An aspartate set among hydrophobic helix residues marks this site on the UPF0122 protein MYPE4850 from Malacoplasma penetrans. The binder is an antibody Fv.

Target sequence: MKELDLSQISLLIDFYGNLLTDKQLQNLIDYYFNDLSLSEIAANNNVSRTAIHDSIKKSKNELEQFENKLKFIYRFNLRKEIYKQIKDNNLLDQLLETEVEQLWKTK

Starting design: VH: QVQLVQSGAEVKKPGSSVKVSCKASGGTFSSYIYSWVRQAPGQGLEYLGEVRVPLNVYNYNKKFKGRVTITADKSTSTAYMELSSLRSEDTAVYYCARHHRLVLMDYFHDYYWGQGTMVTVSS VL: DVVMTQSPLSLPVTLGQPASISCRSSQSLEDFLGDILLNWFQQRPGQSPRRLIYKASNRDSGVPDRFSGSGSGTDFTLKISRVEAEDVGVYYCMQGLGISVTFGQGTKLEIK

The predicted pose of the binder on its target:
């Protein structure tokens, strides 16, 4: 099940992780970054291996759908190129704060 | 003007635990990731893990899973790392570091490091 | 895990001469947006590390222009065009694919 591009799943988590439940998010982190097996995650959560497999698959698909529909990563990458041209560091800091604050708010 | 100030040096016996603090000043504590890295004498840097403060999500180097607990206290702007079941090979300088929540923001923000905390494990 | 391998591990250099440090990763560090997630850190004796280079080739704020980074794929290089006494220390490459982090072994730069 391990996917091809850890940087992609990491960016999806950075932009959309607050739209997942805490359990969904932790299961993704355990699987992709802490290298826990489905069986280990299942044991830690007192559920079946199949339940963890389905949870991870659903969570990944939800993250992908969020980006497909909302395109926050794509749009941020476009704004990043504009931000590189800003010479006023105070203005740049203010703009970047609006980006960070929105992405990490709780649901 | 960001500063990360760590707690003082500690001498510990094998089998005990140590808890190192990292107090952040300047800037917003709850907007960032706080990571822990250690360095044994004469050796390189080794990542222990991190906490993503806003979401209260943590990631641990699997080498240390089960022995490392990383936490944060928003009210005091302080991150903590606790290492249990200490062994002599855990003798090291322990660093905290603050970095941006998004990989894409590396271009715009620096990595900030604490001054380090020497932990010595000996009988 | 992504393995980061530095060479040389020890680098004696004459003042004023160039220095070159190599870092190799066990897999590509290019993310799906085309950014190269490779950092270089400097640790002067008795000090905490300091980031010099991010995304393979971008100098961090306040880093002298005698430092430059290059590379792509799995092969990366940190160059110092003219070594100064203050450059003594250990240099680390670090990969940052998402939230996974690994360091190279370090390269100790010394003045002959």

All structures and changes in binding described here are predictions, not measurements. Binder residues are labelled HC (heavy chain) or LC (light chain), and all others belong to the target. Numbering is sequential along each chain, not by an antibody scheme.

That aspartate, target D14, starts in a salt bridge with HC R52. CDR-H3 covers target F15 and the helical surface from F76 to V100, CDR-H2 reaches L25 and I29, and the light chain meets L11, F33 and K80. Each trial modifies the best design so far, called the baseline, and is compared with it.

Trial 1 makes HC H109Y in CDR-H3, where histidine rests on target L96. Predicted binding is about the same, and the baseline stays. The pose shifts and LC L33 leaves target L11, but tyrosine meets only the same L96, so its larger ring seems to add little here.

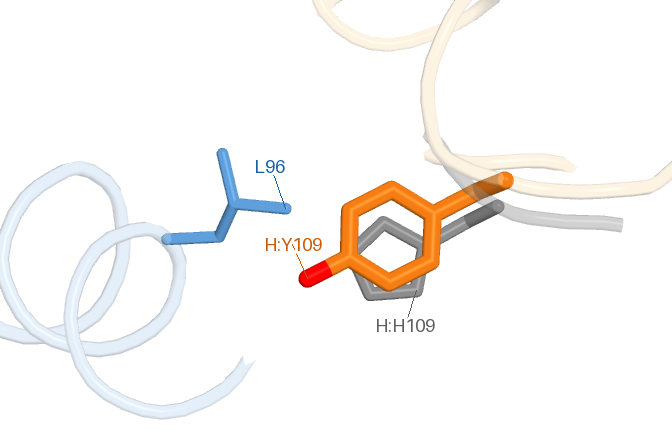
HC H109Y beside target L96, with the old side chain gray, the new one orange and the target blue. Only one of the repeated predictions is pictured each time, with dashes for its possible hydrogen bonds; only those that persist from model to model count as bonds in the text.

Trial 2 pairs HC R101E in CDR-H3 with LC I99K in CDR-L3. The arginine lies against target V100 and W104, the isoleucine against I29 and F33. The result is a predicted loss, with no reliable pose. Placing lysine on a hydrophobic patch may be costly, but the charge reversal could also be responsible.

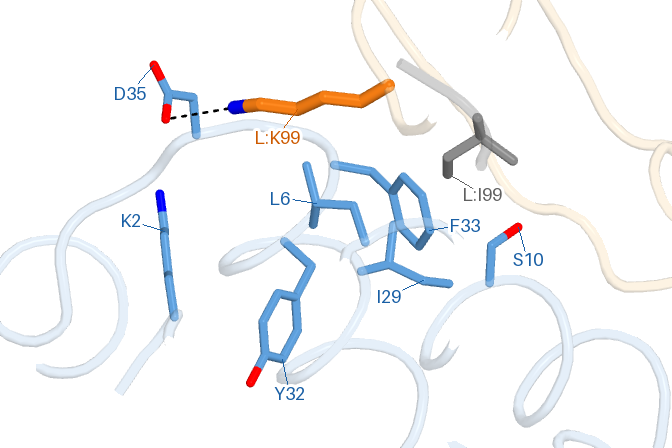
LC I99K with nearby target residues, including I29, Y32, F33 and D35.

Trial 3 combines HC R52Y, at the CDR-H2 partner of target D14, with HC F108M, whose CDR-H3 ring contacts K80, Y83, K84, L92 and L96. This design is expected to be a much weaker binder. Its pose is uncertain, but it gives up a charge pair and a well-surrounded ring together, and either could matter.

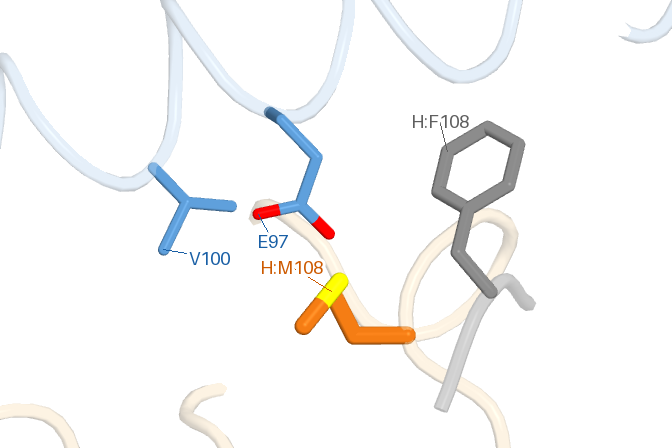
HC F108M near target E97 and V100, with the old binder overlaid on the new pose.

Trial 4 makes HC L102F in CDR-H3 and LC F32N in CDR-L1. The leucine touches target D14 and F15, while the phenylalanine covers S7, Q8 and L11. A predicted loss follows, and the new contacts cannot be assigned. Crowding near F15 and reduced cover for L11 are both plausible causes.

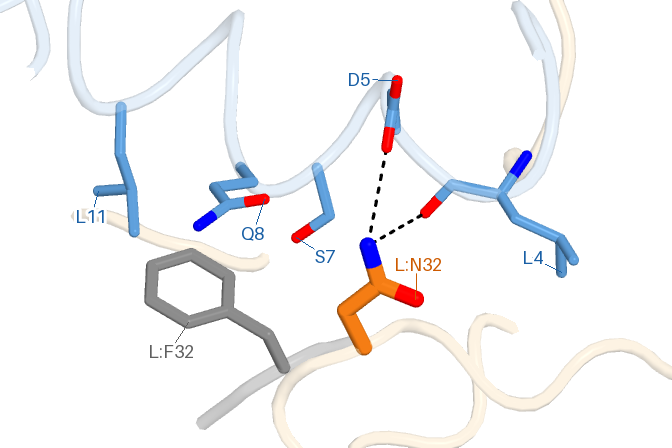
LC F32N with target L4, D5, S7, Q8 and L11.

Trial 5 tries HC F108Y, on the ring beside target Y83, L92 and L96, with LC L33W, at a CDR-L1 contact to L11. The pair is expected to give a weaker binder. No dependable pose emerges, so a poor fit for the hydroxyl or the bulky indole is only a guess.

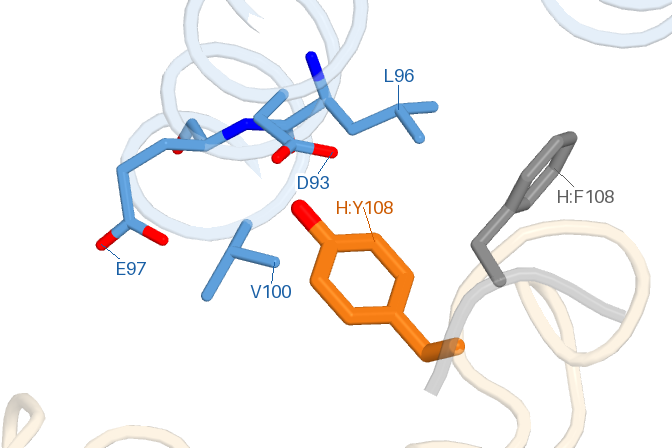
HC F108Y near target D93, L96, E97 and V100, with the old binder overlaid on the new pose.

Trial 6 makes LC I99M, where isoleucine sits on target I29 and F33. This brings a predicted gain and becomes the baseline. Methionine keeps both contacts and adds S10 and I13, probably because its longer, unbranched chain reaches further across the patch. In this baseline's model, some CDR-H3 contacts also differ from the start.

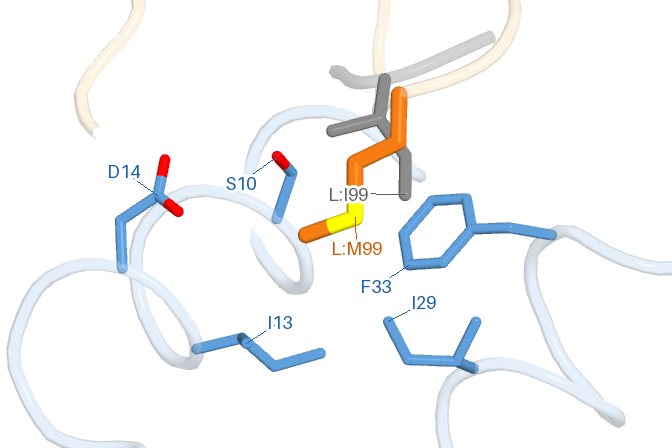
LC I99M among target S10, I13, D14, I29 and F33.

Trial 7 makes HC Y58H in CDR-H2 and HC R101N, HC M105E and HC F108K in CDR-H3. The tyrosine's backbone hydrogen-bonds to target Q26 and N34, and the arginine bonds to D14's backbone. The methionine touches F76, L96 and E99, and the phenylalanine D93, L96 and E97. Predicted binding holds level, so none is kept. In a shifted pose, histidine retains the Q26 bond, asparagine touches D14, glutamate finds no lasting partner and lysine pairs with E97. New polar contacts may offset the lost hydrophobic ones.

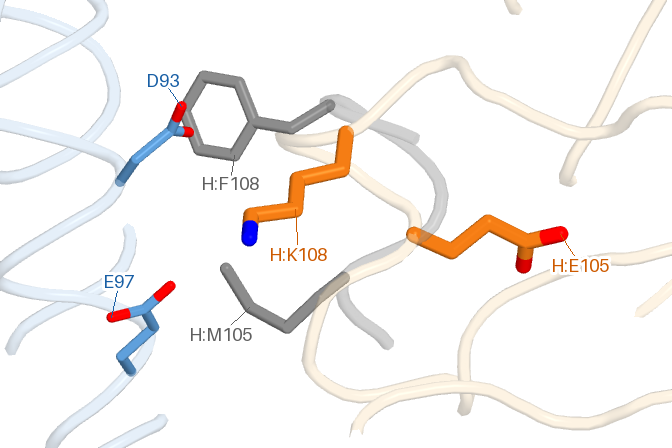
HC F108K and HC M105E with target D93 and E97, the old binder overlaid on the new pose.

Trial 8 combines HC P54T in CDR-H2, HC F108I, HC H109L and LC L97S in CDR-L3. Only the phenylalanine is well engaged, on target D93, L96 and E97, while LC L97 grazes S7. The outcome is a predicted loss. Removing the ring may contribute, but the pose is too uncertain to tell.

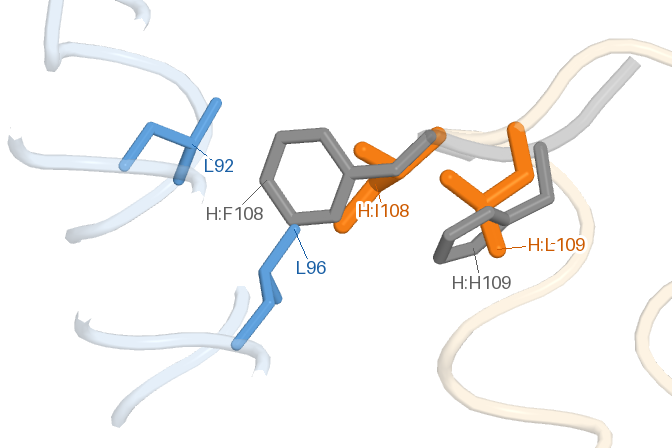
HC F108I and HC H109L near target L92 and L96, with the old binder overlaid on the new pose.

Trial 9 makes HC V57W and HC N59S in CDR-H2, plus LC L33V and LC M99F. The valine contacts target L25 and I29, and the asparagine brushes I29 and N34. The leucine meets L11, I73 and N77, and the methionine S10, I13, I29 and F33. The design is expected to be a weaker binder. Both new rings find broad contact, but the pose moves, LC V33 only skims I73 and HC Y60 loses its backbone bond to N34. Added bulk may displace more than it contributes.

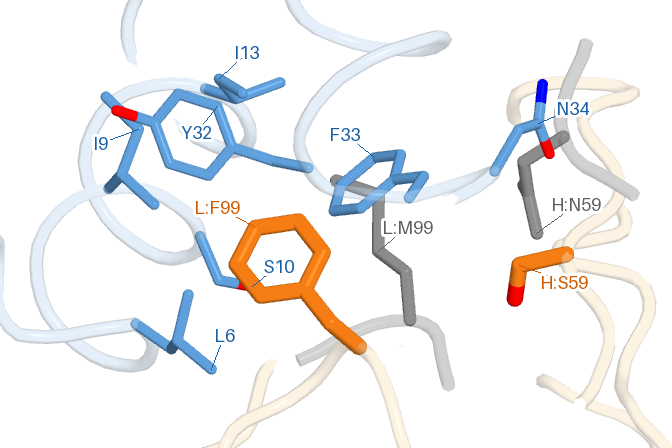
LC M99F and HC N59S with target residues including L6, I9, Y32 and F33.

Trial 10 makes LC L33I and LC D35F in CDR-L1. The leucine lies on target L11, I73 and N77, and the aspartate forms a salt bridge with K80. The predicted loss is large, and no trustworthy pose results. Removing the acid near K80 is a possible cause, though isoleucine's different branching cannot be excluded.

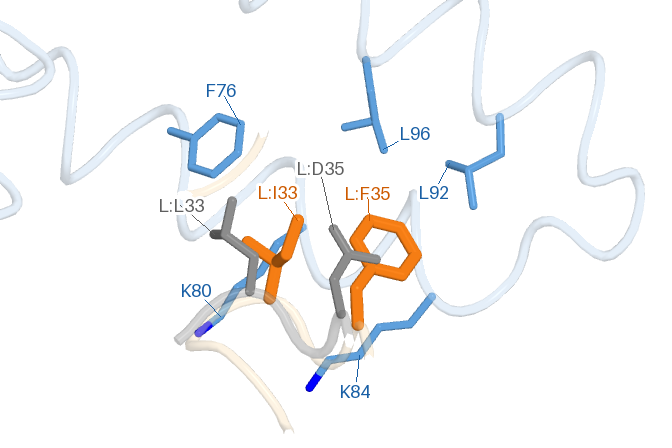
LC L33I and LC D35F with target residues including F76, K80 and K84, the old binder overlaid on the new pose.

Trial 11 pairs HC P54F with HC Y107E in CDR-H3. The proline has no consistent contact, and the tyrosine touches target L96. The design is expected to be a stronger binder, and both changes carry forward. Phenylalanine lies against D14, while glutamate forms salt bridges with K80 and K84 as LC D35 loses its own to K80. An acid plausibly suits these two lysines, but the new ring may share the credit.

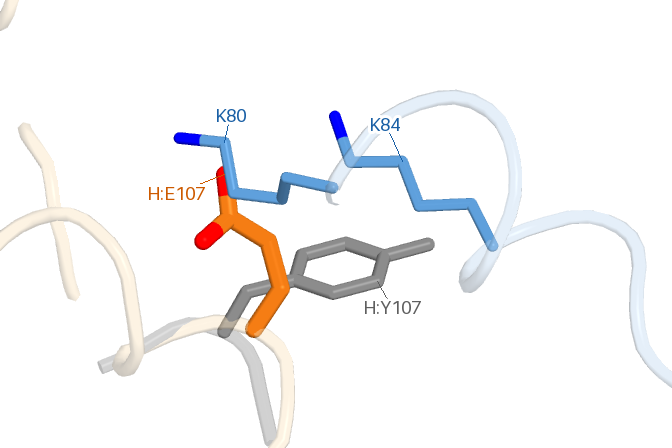
HC Y107E with target K80 and K84, the old binder overlaid on the new pose.

Trial 12 makes HC S31N in CDR-H1 and repeats HC H109Y. The serine lightly touches target V100 and E101, as the histidine does L96. A predicted gain makes this the baseline. Tyrosine sits more fully on L96, asparagine only grazes V100, and LC D35 regains K80. Since the tyrosine alone is neutral in trial 1, the benefit may depend on the asparagine or on the changes kept since.

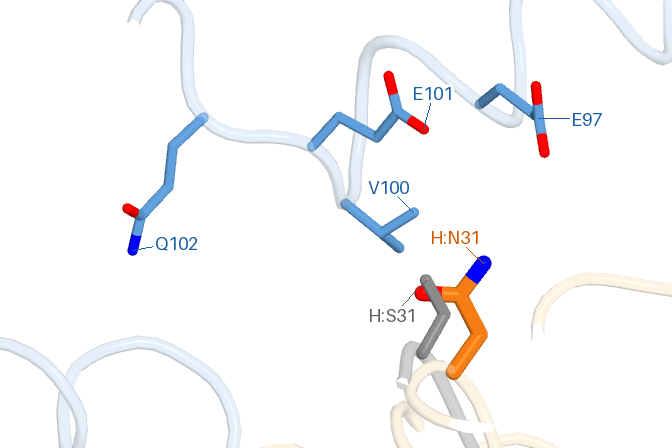
HC S31N near target E97, V100, E101 and Q102.

Trial 13 combines HC H99K and HC R101S in CDR-H3 with the reversions HC Y109H and LC M99I. HC H99 has no stable contact, the arginine bonds to target D14's backbone, the tyrosine touches L96, and the methionine spans S10, I13, I29 and F33. A weaker binder is expected. Isoleucine retains only F33, serine meets W104 instead of D14, histidine just brushes L96 and lysine stays unengaged. The reduced coverage fits trial 6, although no change is isolated.

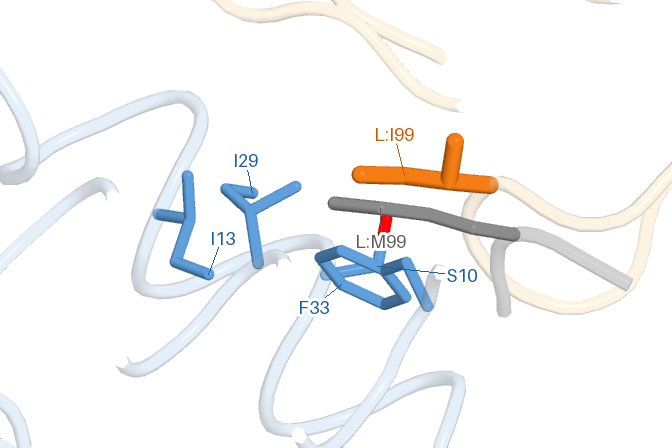
LC M99I with target S10, I13, I29 and F33.

Trial 14 makes HC F54S, LC D31H, LC F32I and LC M99Y. HC F54 now rests on target N18. In CDR-L1, the aspartate skims S7 and L11 and the phenylalanine covers Q8 and L11, while the CDR-L3 methionine occupies its patch around I13 and I29. A large predicted loss results. Serine bonds to E101 and histidine meets L11, but isoleucine loses L11 and tyrosine touches only L6 and F33. Several hydrophobic contacts weakening together is a likely explanation.

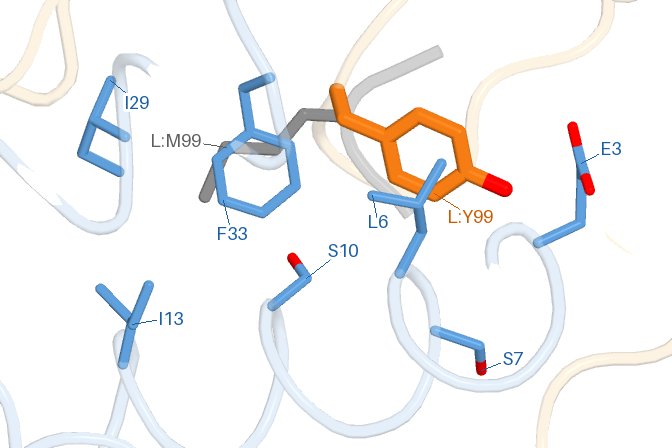
LC M99Y with target residues including L6, I13, I29 and F33.

Trial 15 makes LC S100K at a CDR-L3 position with no lasting target contact. Predicted binding is essentially unchanged, and the baseline stays. Lysine touches target L6 and pairs with target D35, but LC D1 also comes near that acid and LC M99 loses I13. These effects may cancel.

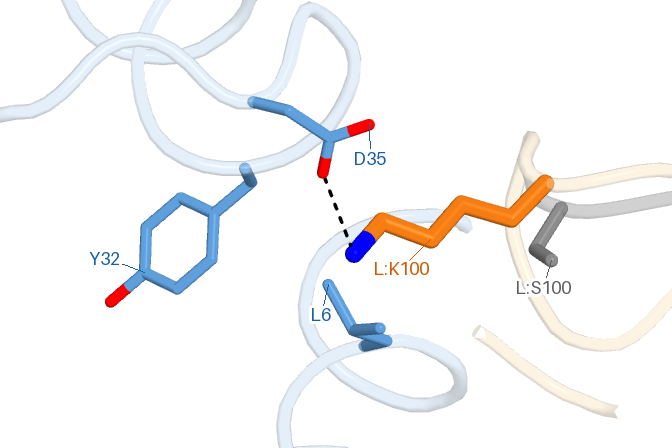
LC S100K beside target L6, Y32 and D35.

Trial 16 combines HC V57M, LC F32T, LC G98L and LC M99L. The valine lies on target L25 and I29, and the phenylalanine on Q8 and L11. In CDR-L3, the glycine brushes L6, S7 and S10, and the methionine reaches S10, I13, I29 and F33. This is expected to be a much weaker binder. The pose shifts, threonine bonds to D5 and Q8, and both new leucines meet L6. The changed residues give up L11, I13 and L25, and HC L55 leaves G17 and N18, suggesting a poorer seat on the hydrophobic surface.

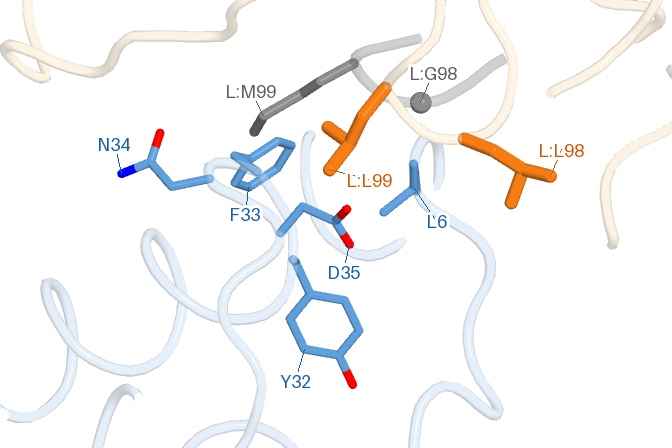
LC M99L and LC G98L with target L6 and Y32 through D35, the old binder overlaid on the new pose.

Trial 17 makes HC L55F and HC N59H in CDR-H2, HC L102A, and LC E30H in CDR-L1. HC L55 contacts target I13, G17, N18 and L25, and HC L102 covers D14 and F15. The asparagine grazes I29, F33 and N34, and the glutamate has no regular partner. The predicted loss is large. Phenylalanine meets I13, D14 and L25, the other new residues make only glancing contact, and the shifted pose lacks the HC R52 bridge to D14. Resizing both leucines probably disturbs the fit around that aspartate.

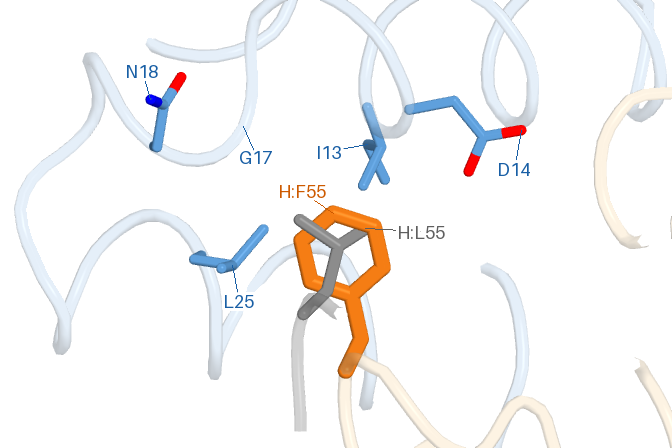
HC L55F among target I13, D14, G17, N18 and L25.

Trial 18 combines HC Y58A, HC D110G in CDR-H3, LC E30V and LC S100K. Only the tyrosine has a consistent contact, a backbone hydrogen bond to target N34. The result is a predicted gain, and all four changes are kept. Alanine preserves that bond, lysine lies on F33 and pairs with target D35, and glycine and valine stay unengaged. Lysine alone is neutral in trial 15, so the other changes seem to matter. Removing two acids may improve charge balance, but the contacts do not settle this.

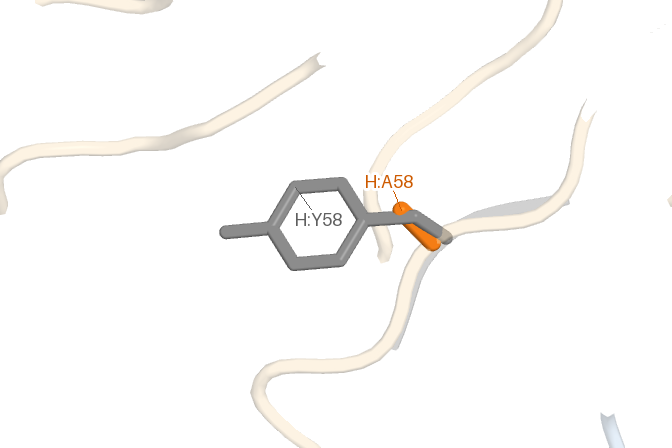
HC Y58A, with no target residue close enough to draw.

The trial 18 design is the best overall and is expected to be a much stronger binder than the start, with a confidently modelled interface. It carries HC S31N, HC P54F, HC Y58A, HC Y107E, HC H109Y, HC D110G, LC E30V, LC I99M and LC S100K.

Final design: VH: QVQLVQSGAEVKKPGSSVKVSCKASGGTFSNYIYSWVRQAPGQGLEYLGEVRVFLNVANYNKKFKGRVTITADKSTSTAYMELSSLRSEDTAVYYCARHHRLVLMDEFYGYYWGQGTMVTVSS VL: DVVMTQSPLSLPVTLGQPASISCRSSQSLVDFLGDILLNWFQQRPGQSPRRLIYKASNRDSGVPDRFSGSGSGTDFTLKISRVEAEDVGVYYCMQGLGMKVTFGQGTKLEIK

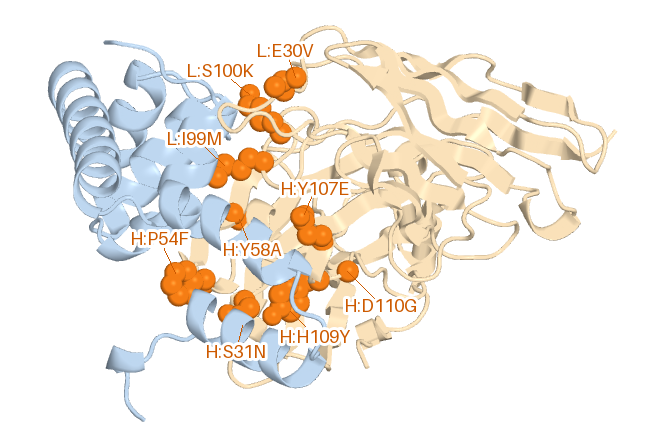
The final complex, with the target pale blue, the binder pale orange and side chains that differ from the start as orange spheres.

The predictions favor closely fitted hydrophobic contacts supported by charge pairs. Around target D14, that means arginine at HC 52, leucines at HC 55 and HC 102, and a compact valine at HC 57 on L25 and I29. The patch of I13, I29 and F33 favors flexible methionine at LC 99, the only change that yields a predicted gain alone. LC F32 and LC L33 cover L11, while HC L104, HC M105 and aromatic HC F108 share the surface around F76, Y83, L92 and L96.

The favored designs place acids at HC 107 and LC 35 opposite target K84 and K80. They also carry rings at HC 54 and HC 109 and lysine at LC 100 opposite target D35, though these, like HC E107, bring predicted gains only in combination. Target N34 is held through the binder's backbone, so HC 58 can be small.

The predictions disfavor designs that replace salt-bridging residues with aromatics, remove the ring at LC 32, or put larger rings at HC 55, HC 57 or LC 99. These cautions all come from grouped changes, but they suggest that preserving the existing fit matters more than adding contacts.